# Mutations in a nanobody modelled against a bacterial CRM domain-containing protein

The nanobody covered a surface of the target, a bacterial CRM domain-containing protein, formed by two helices and the loops leading into them. Small and hydrophobic residues lay there among acidic side chains.

Target sequence: MAYELSPKQRKFLSGMAHSLSPVVQVGAAGLTESVFAAVSEALRRHELIKVKLPKVDSAAERHALYDTLIEGSEALRVALLGRVAVIYKPRGKDLPDKPRIQLP

Starting nanobody sequence: EVQLVESGGGLVQPGRSLTLSCAASGFNVRYFAMGWYRQAPGKQRELVAAIDSEGINYADSVKGRFTISRDNAKNSIYLQMNSLRPEDTALYYCAILPFLPRDLGRTVKVTYWGQGTQVTVSS

Predicted starting complex, target first:
Amino acid sequence: MAYELSPKQRKFLSGMAHSLSPVVQVGAAGLTESVFAAVSEALRRHELIKVKLPKVDSAAERHALYDTLIEGSEALRVALLGRVAVIYKPRGKDLPDKPRIQLP
Amino acid sequence: EVQLVESGGGLVQPGRSLTLSCAASGFNVRYFAMGWYRQAPGKQRELVAAIDSEGINYADSVKGRFTISRDNAKNSIYLQMNSLRPEDTALYYCAILPFLPRDLGRTVKVTYWGQGTQVTVSS
């Protein structure tokens, strides 16, 4: 997926994400197939989620984890806030109790 | 910056052994699934061995002959290739994977590639 969010869209999603709690936590085993299954299901349900990354030694390593998460989940980048990765993947349809996020 | 640097390739006779090394920088190998891909002339790139913190998987074509390993202290992964055959001739790449695939034939998106090291098996 080559699509990127505009600065306005990213700011909008970051604002929405402020009050969210992480729904997936990446443990000491790192990024695993079960982590990506959980991330994919959470994205399908919520479109916009937070994923808690493991504590690592450098910003470069944290960005590599974020890059890997994005590639494996095919999500769009929103923000990386310390150990918290904010990612977005739009659904093709509304759910009965959770409509799609409308981007500006 | 993330870098992957492969070494250890060369020209060898059939039946001989080689050890490939992949030195990583900019990240700790312990947090990532990693693998060795190879691309023979005129063929698609294929994943032959992969490792993460929980396990190791091999392609059927190399099982029993190739061994992948990881040394967290040296921040490196290795591929020990025994009983080499002419069909193992390929450019070998180190890669970061999203996760350790159960089936190495499954296509996964590679996050980072190395530059490759050539292995040529010929009489």

All structures and binding outcomes described here were computational predictions, and none was measured experimentally. Residues are numbered sequentially along each chain, not by an antibody scheme. Every mutation was in the nanobody, and each design was compared with its parent, the best design up to that point.

## 1. N28T/L100F

Adding N28T/L100F to the starting nanobody was predicted to tighten binding, and this design became the parent. In CDR1, N28 had hydrogen-bonded to target D57 and E61, whereas T28 bonded only to E61. In CDR3, L100 had grazed target E33, and F100 made no stable contact. Nanobody R30 and Y31 gained contacts with the target loop around A28, while Y31 left target E61 and nanobody P98 left target F36 and G72. CDR1 may have settled more favorably, but this comparison could not credit either mutation alone.

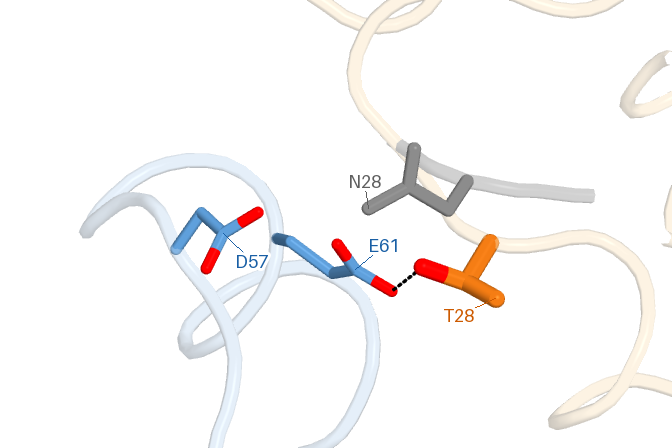
N28T beside target D57 and E61, with the old side chain in gray, the new one in orange and target residues in blue. Here and below, any dashes link polar atoms that lie close in one sampled model; a bond that most other predictions lack is treated as absent in the text.

## 2. S53F

The S53F variant was modelled as a weaker binder than the parent and was discarded. In CDR2, S53 had rested against target A29 and hydrogen-bonded to its backbone. The mutant could not be placed reliably on the target. A phenyl ring cannot form that bond and was probably too bulky so close to the loop.

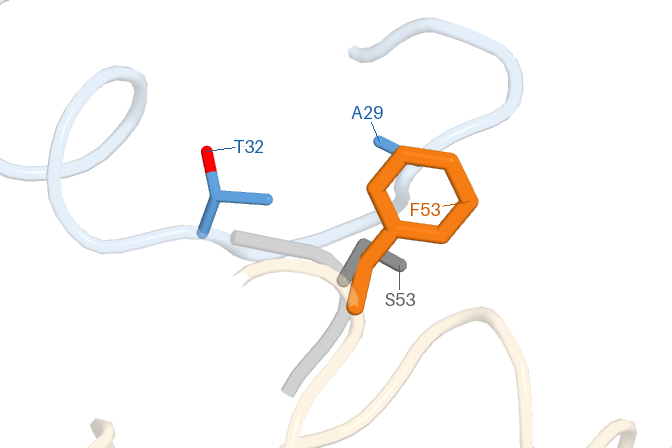
S53F with target A29 and T32.

## 3. Y31T

With Y31T, the nanobody was expected to bind far less strongly, so the parent was retained. Y31 in CDR1 had lain against target A28, G30, P54 and V56, with a main-chain hydrogen bond to target L31. No dependable binding mode emerged for the mutant. Threonine was presumably too short to span the two target loops as the ring had.

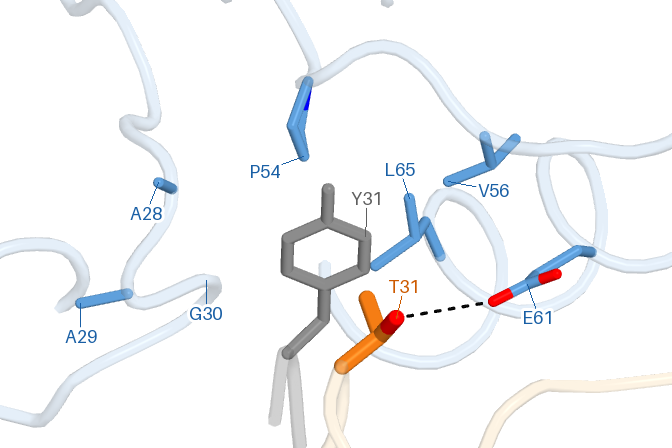
Y31T among target residues including A28, G30, P54 and V56.

## 4. R30L

When R30L was applied, predicted binding weakened, and the mutation was dropped. R30 in CDR1 had donated a hydrogen bond to the backbone of target A28, which a leucine side chain cannot do. The mutant's position on the target was uncertain, however, so the cause remained unresolved.

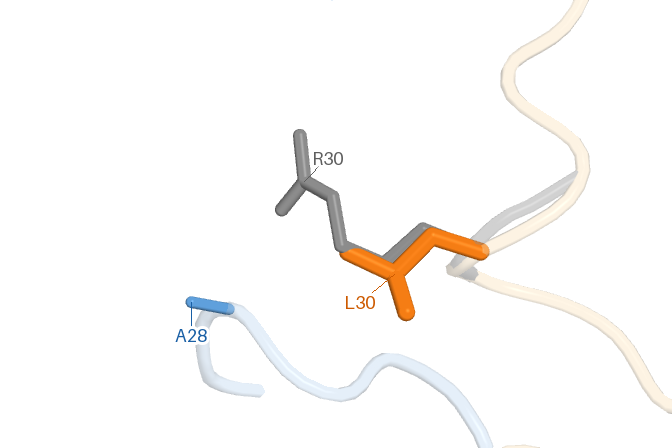
R30L next to target A28.

## 5. T111I

Adding T111I made computed binding tighter, and the mutation was carried forward. T111 in CDR3 had only brushed target T68, whereas isoleucine packed against both T68 and E71. Nanobody E54 also gained a hydrogen bond to the backbone of target E33. The larger, nonpolar side chain plausibly covered the carbon-rich parts of these polar helix residues better.

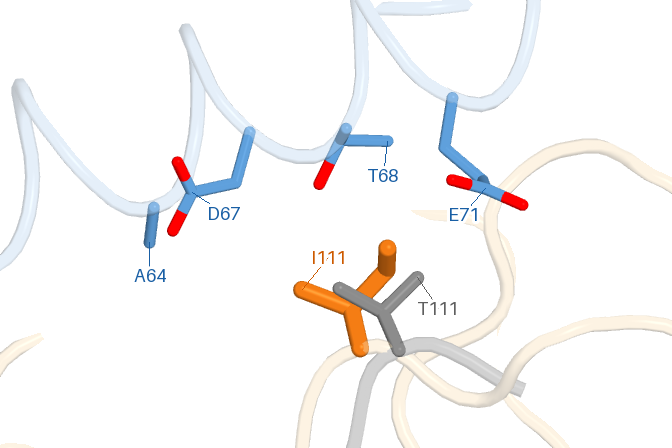
T111I with target A64, D67, T68 and E71.

## 6. F32L/S53G

Built from the new parent, F32L/S53G was predicted to be a much weaker binder and was rejected. In CDR1, L32 kept the phenylalanine's contacts with target L65 and T68 but lost A64. G53 gave up the hydrogen bond to target A29 and only skimmed that loop. Nanobody F27 and T28 also lost contacts with target E61, as did R30 with target A28. The smaller residues may have loosened the fit of CDR1, although their effects could not be separated.

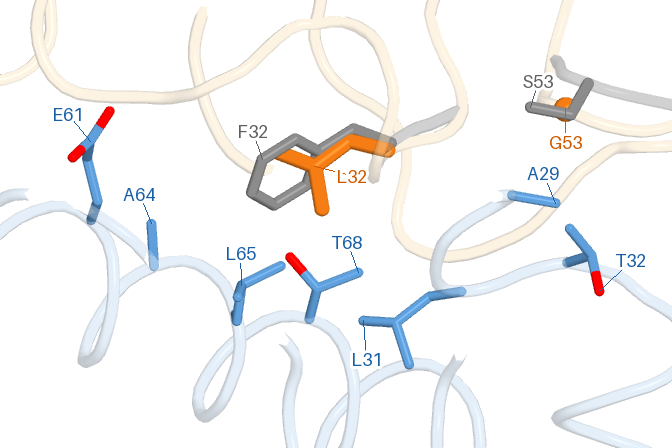
F32L/S53G with target residues including A29, T32, A64, L65 and T68.

## 7. Y31H/S53I

Carrying Y31H/S53I, the nanobody was computed to bind far less strongly, and the parent stood. Y31 had contacted both target loops and target L65, while S53 had bonded to target A29. The mutant complex was too uncertain to interpret. A smaller, more polar ring at 31, a bulky branch at 53, or both could have been responsible.

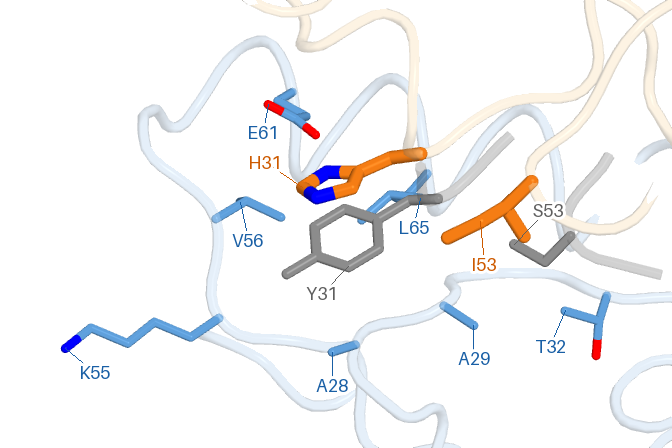
Y31H/S53I with target residues including A28, A29, V56 and L65.

## 8. T28K/L97F

When T28K/L97F was introduced, modelled binding weakened sharply, and neither mutation was kept. K28 retained the backbone hydrogen bond to target E61 but exchanged threonine's side-chain bond to it for a salt bridge with target D57. In CDR3, F97 made only marginal contact with target T68, as leucine had. Nanobody P98 gained contact with target G72, and nanobody E54 lost its bond to target T32. These changes did not readily explain so large a loss.

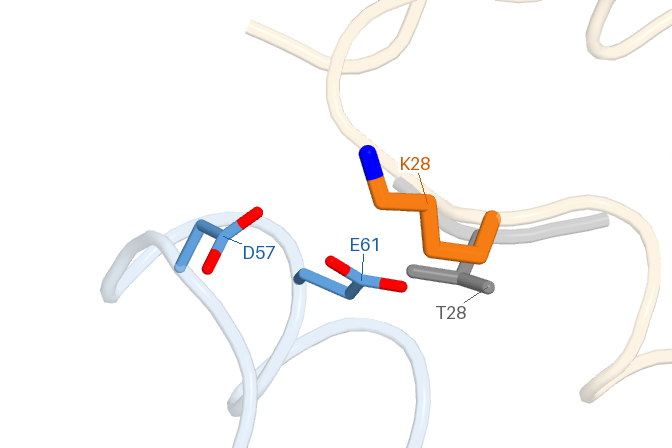
T28K beside target D57 and E61.

## 9. I111H

Adding I111H was predicted to make binding much weaker, so isoleucine stayed. Histidine still lay against target T68 and E71 and also reached D67, while nanobody Y31 lost contact with target L65. Touching more of the helix was therefore no advantage. The polar ring may have shifted the packing of CDR1 in this parent.

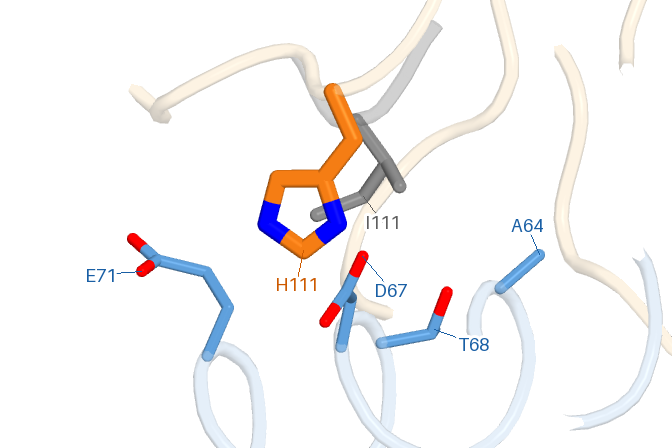
I111H with target A64, D67, T68 and E71.

## 10. R30V

The R30V variant was modelled as neither stronger nor weaker than the parent and was not adopted. Valine lost the hydrogen bond to target A28 and lightly touched A28, A29 and G30, while nanobody R106 gained a salt bridge with target E74. Arginine thus appeared dispensable at 30. The contacts did not establish why valine was tolerated when leucine was not.

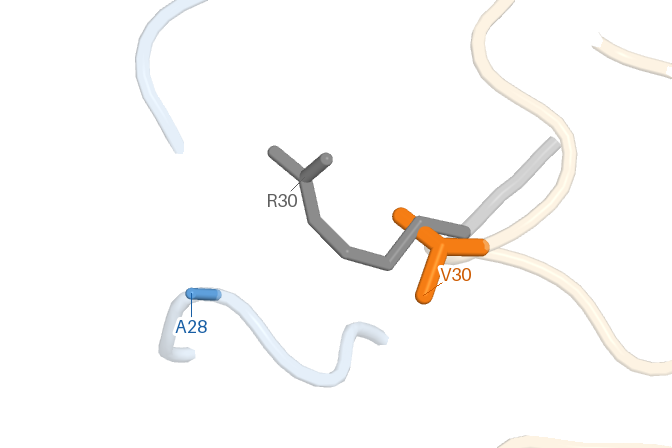
R30V next to target A28.

## 11. F99R

With F99R, the nanobody was expected to bind far more strongly, and this design became the parent. F99 in CDR3 had packed only against target F36. Arginine preserved that contact, formed a salt bridge with target E33, and lay against target G72 while hydrogen-bonding to its backbone. Target E33 also gained packing from nanobody F100 and lost its salt bridge with nanobody R102. Arginine probably suited this site because its aliphatic stem could cover the aromatic residue while its charged tip reached an acid and a carbonyl.

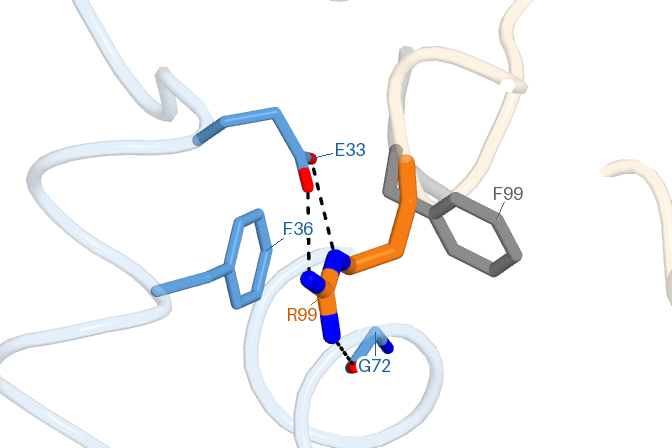
F99R with target E33, F36 and G72.

## 12. F100L

When F100L restored the original leucine, predicted binding was essentially unchanged, and the parent kept F100. Packing and a backbone hydrogen bond from this position to target E33 dwindled to a light touch. Nanobody R99 now packed against E33, nanobody D52 came near that like charge, and nanobody E54 bonded to the backbone of target S34. This tolerance suggested that N28T had mattered more in design 1, although the background had since changed.

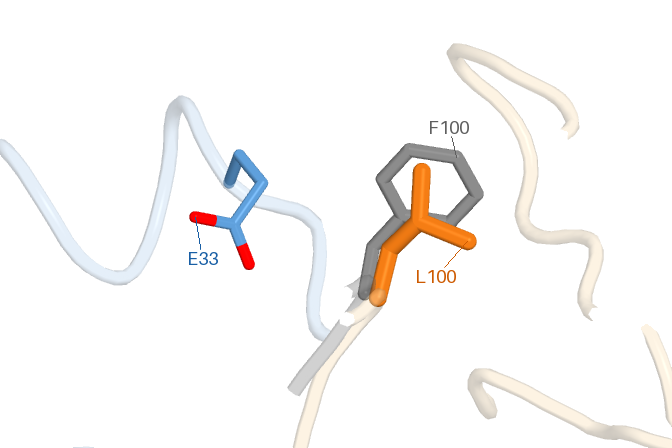
F100L beside target E33.

## 13. Y31F

Adding Y31F made no appreciable difference to computed binding, and tyrosine was retained. Phenylalanine reproduced the packing against target A28, G30, P54, V56 and L65, along with the main-chain bond to target L31. Taken with Y31T, this implied that the ring mattered and the hydroxyl did not.

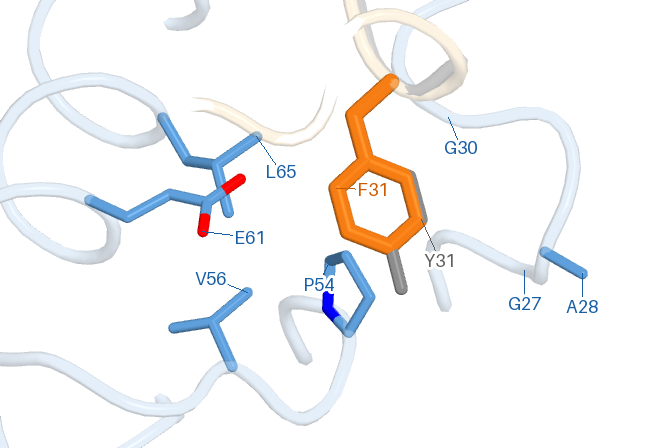
Y31F among target residues including A28, G30, P54, V56 and L65.

## 14. R99Y

The R99Y variant was predicted to be a far weaker binder and was discarded. Tyrosine still met target F36 but lost the salt bridge to E33 and the contacts with G72. Nanobody R102 again paired with target E33, nanobody F100 stopped packing there, and the acidic nanobody E54 drew close to it. The resemblance to F99 supported the inference that arginine's charge and reach supplied what an aromatic ring could not.

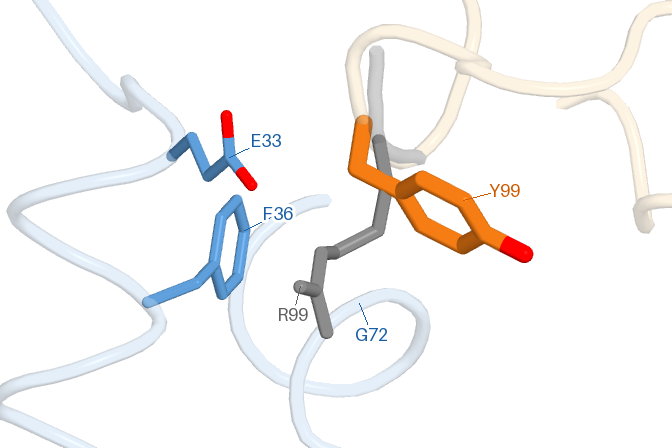
R99Y with target E33, F36 and G72.

## 15. E54S

Bearing E54S, the nanobody was expected to bind about as strongly as before, so the parent was unchanged. E54 in CDR2 had hydrogen-bonded to target T32 and S34, whereas serine merely grazed target E33. Nanobody S53 lost its contacts with target A29, R30 stopped packing against target A28, and D52 approached target E33. These CDR2 hydrogen bonds apparently contributed little overall, perhaps because water could replace them.

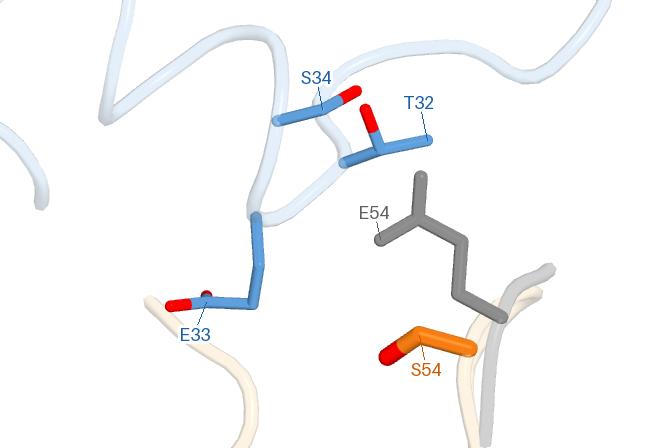
E54S with target T32, E33 and S34.

## 16. T28S/I111T

When T28S/I111T was applied, modelled binding weakened, and the pair was rejected. S28 preserved the hydrogen bonding to target E61, while T111 kept contact with target E71 but lost T68. Elsewhere, nanobody R30 left target A28, E54 lost its bond to target T32, and Y31 gained contact with target E61. A cost from reversing T111I would agree with design 5, but T28S could also have contributed.

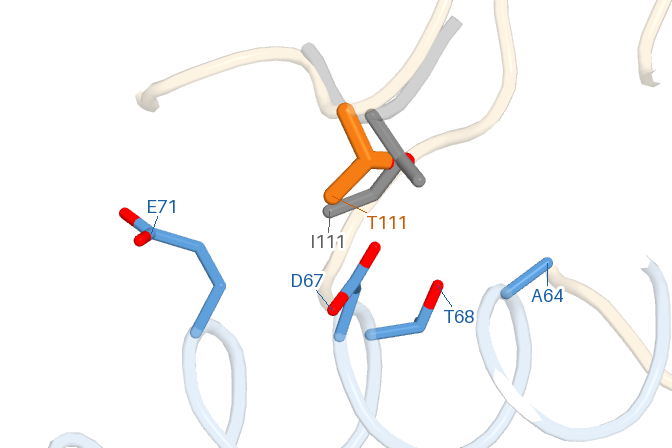
I111T with target A64, D67, T68 and E71.

## 17. I111H

Adding I111H to the parent that now carried R99 left predicted binding about the same, and isoleucine was kept. Histidine gave up the packing against target T68 and scarcely reached E71. The same mutation had been very costly in design 9, whose parent differed only at position 99. R99 may have anchored the complex enough to accommodate it, since nanobody Y31 kept its contact with target L65 this time.

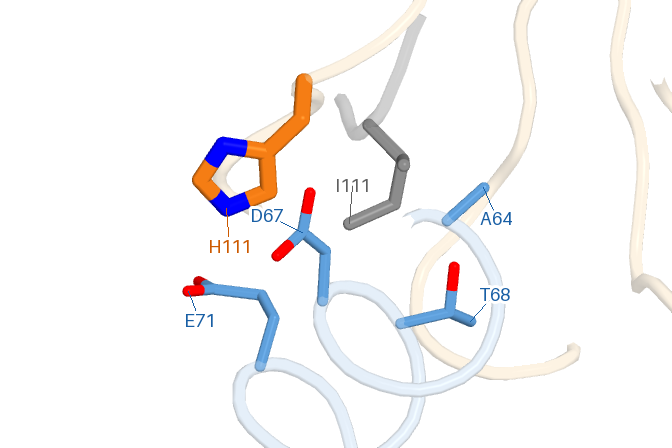
I111H beside target A64, D67, T68 and E71.

## 18. D52T/E54T

The D52T/E54T variant was computed to be roughly the parent's equal and was not carried forward. D52 had lain at the fringe of target T32 and E33, and E54 had bonded to target T32 and S34. Neither threonine made a lasting contact, and nanobody S53 stopped packing against target A29. The CDR2 acids seemed dispensable, although removing negative charge near target E33 may have offset the lost bonds.

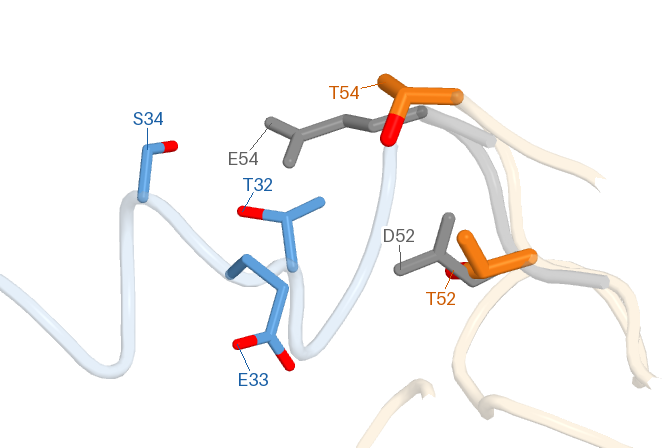
D52T/E54T with target T32, E33 and S34.

## 19. F32W

With F32W, the nanobody was predicted to bind about as strongly as the parent, which was retained. Tryptophan kept the packing against target A64, L65 and T68 and added packing and a hydrogen bond with E61. However, nanobody Y31, P98 and R99 lost packing against target L65, E71 and G72, respectively. The larger ring appeared to fit, with local gains possibly cancelled by losses elsewhere.

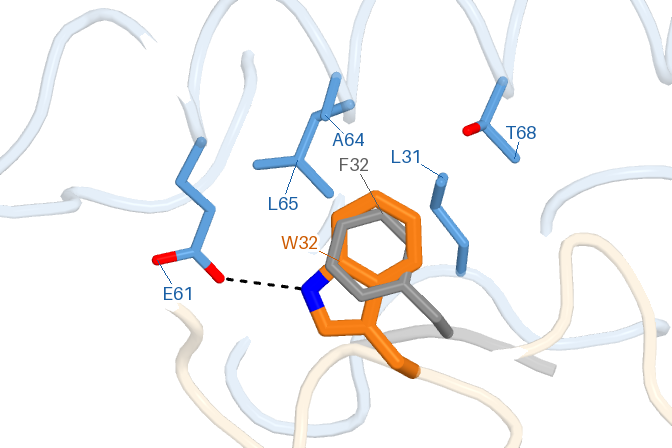
F32W with target L31, E61, A64, L65 and T68.

## The best design and the target's preferences

The best design was design 11, which carried N28T/F99R/L100F/T111I. It was predicted to bind far better than the starting nanobody, and its interface was modelled with confidence.

Final sequence: EVQLVESGGGLVQPGRSLTLSCAASGFTVRYFAMGWYRQAPGKQRELVAAIDSEGINYADSVKGRFTISRDNAKNSIYLQMNSLRPEDTALYYCAILPRFPRDLGRTVKVIYWGQGTQVTVSS

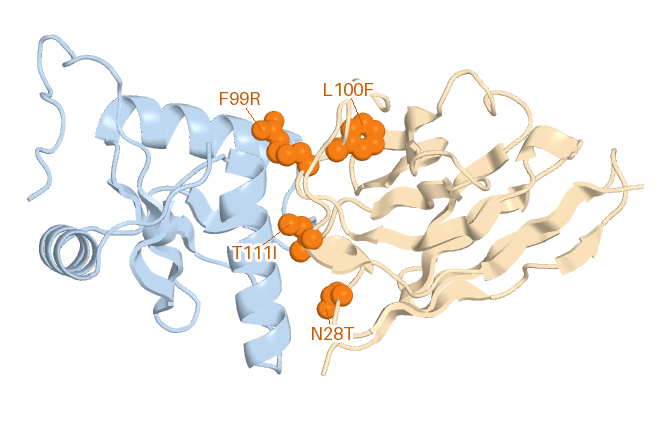
The final complex, with the target in pale blue, the nanobody in pale orange and side chains that differ from the start as orange spheres.

The predictions favored an interface carried chiefly by nanobody positions 31 and 99. Position 31 called for tyrosine or phenylalanine to bridge the target loops around A28 and V56. Position 99 called for arginine, which combined packing against target F36 with a salt bridge to E33 and a hydrogen bond to the G72 backbone. Along the target helix from E61 to E71, the favored nanobody residues were a large aromatic at 32, isoleucine at 111 and, less certainly, threonine at 28. Serine remained the preferred residue at 53, while positions 52, 54 and 100 tolerated the replacements tried.

The predictions disfavored threonine at nanobody position 31, aromatic residues at 99, phenylalanine at 53 and leucine at 30. Histidine at 111 was tolerated only alongside R99. The pairs F32L/S53G, Y31H/S53I and T28K/L97F were strongly disfavored, and T28S/I111T less so, without the loss being traceable to a single mutation.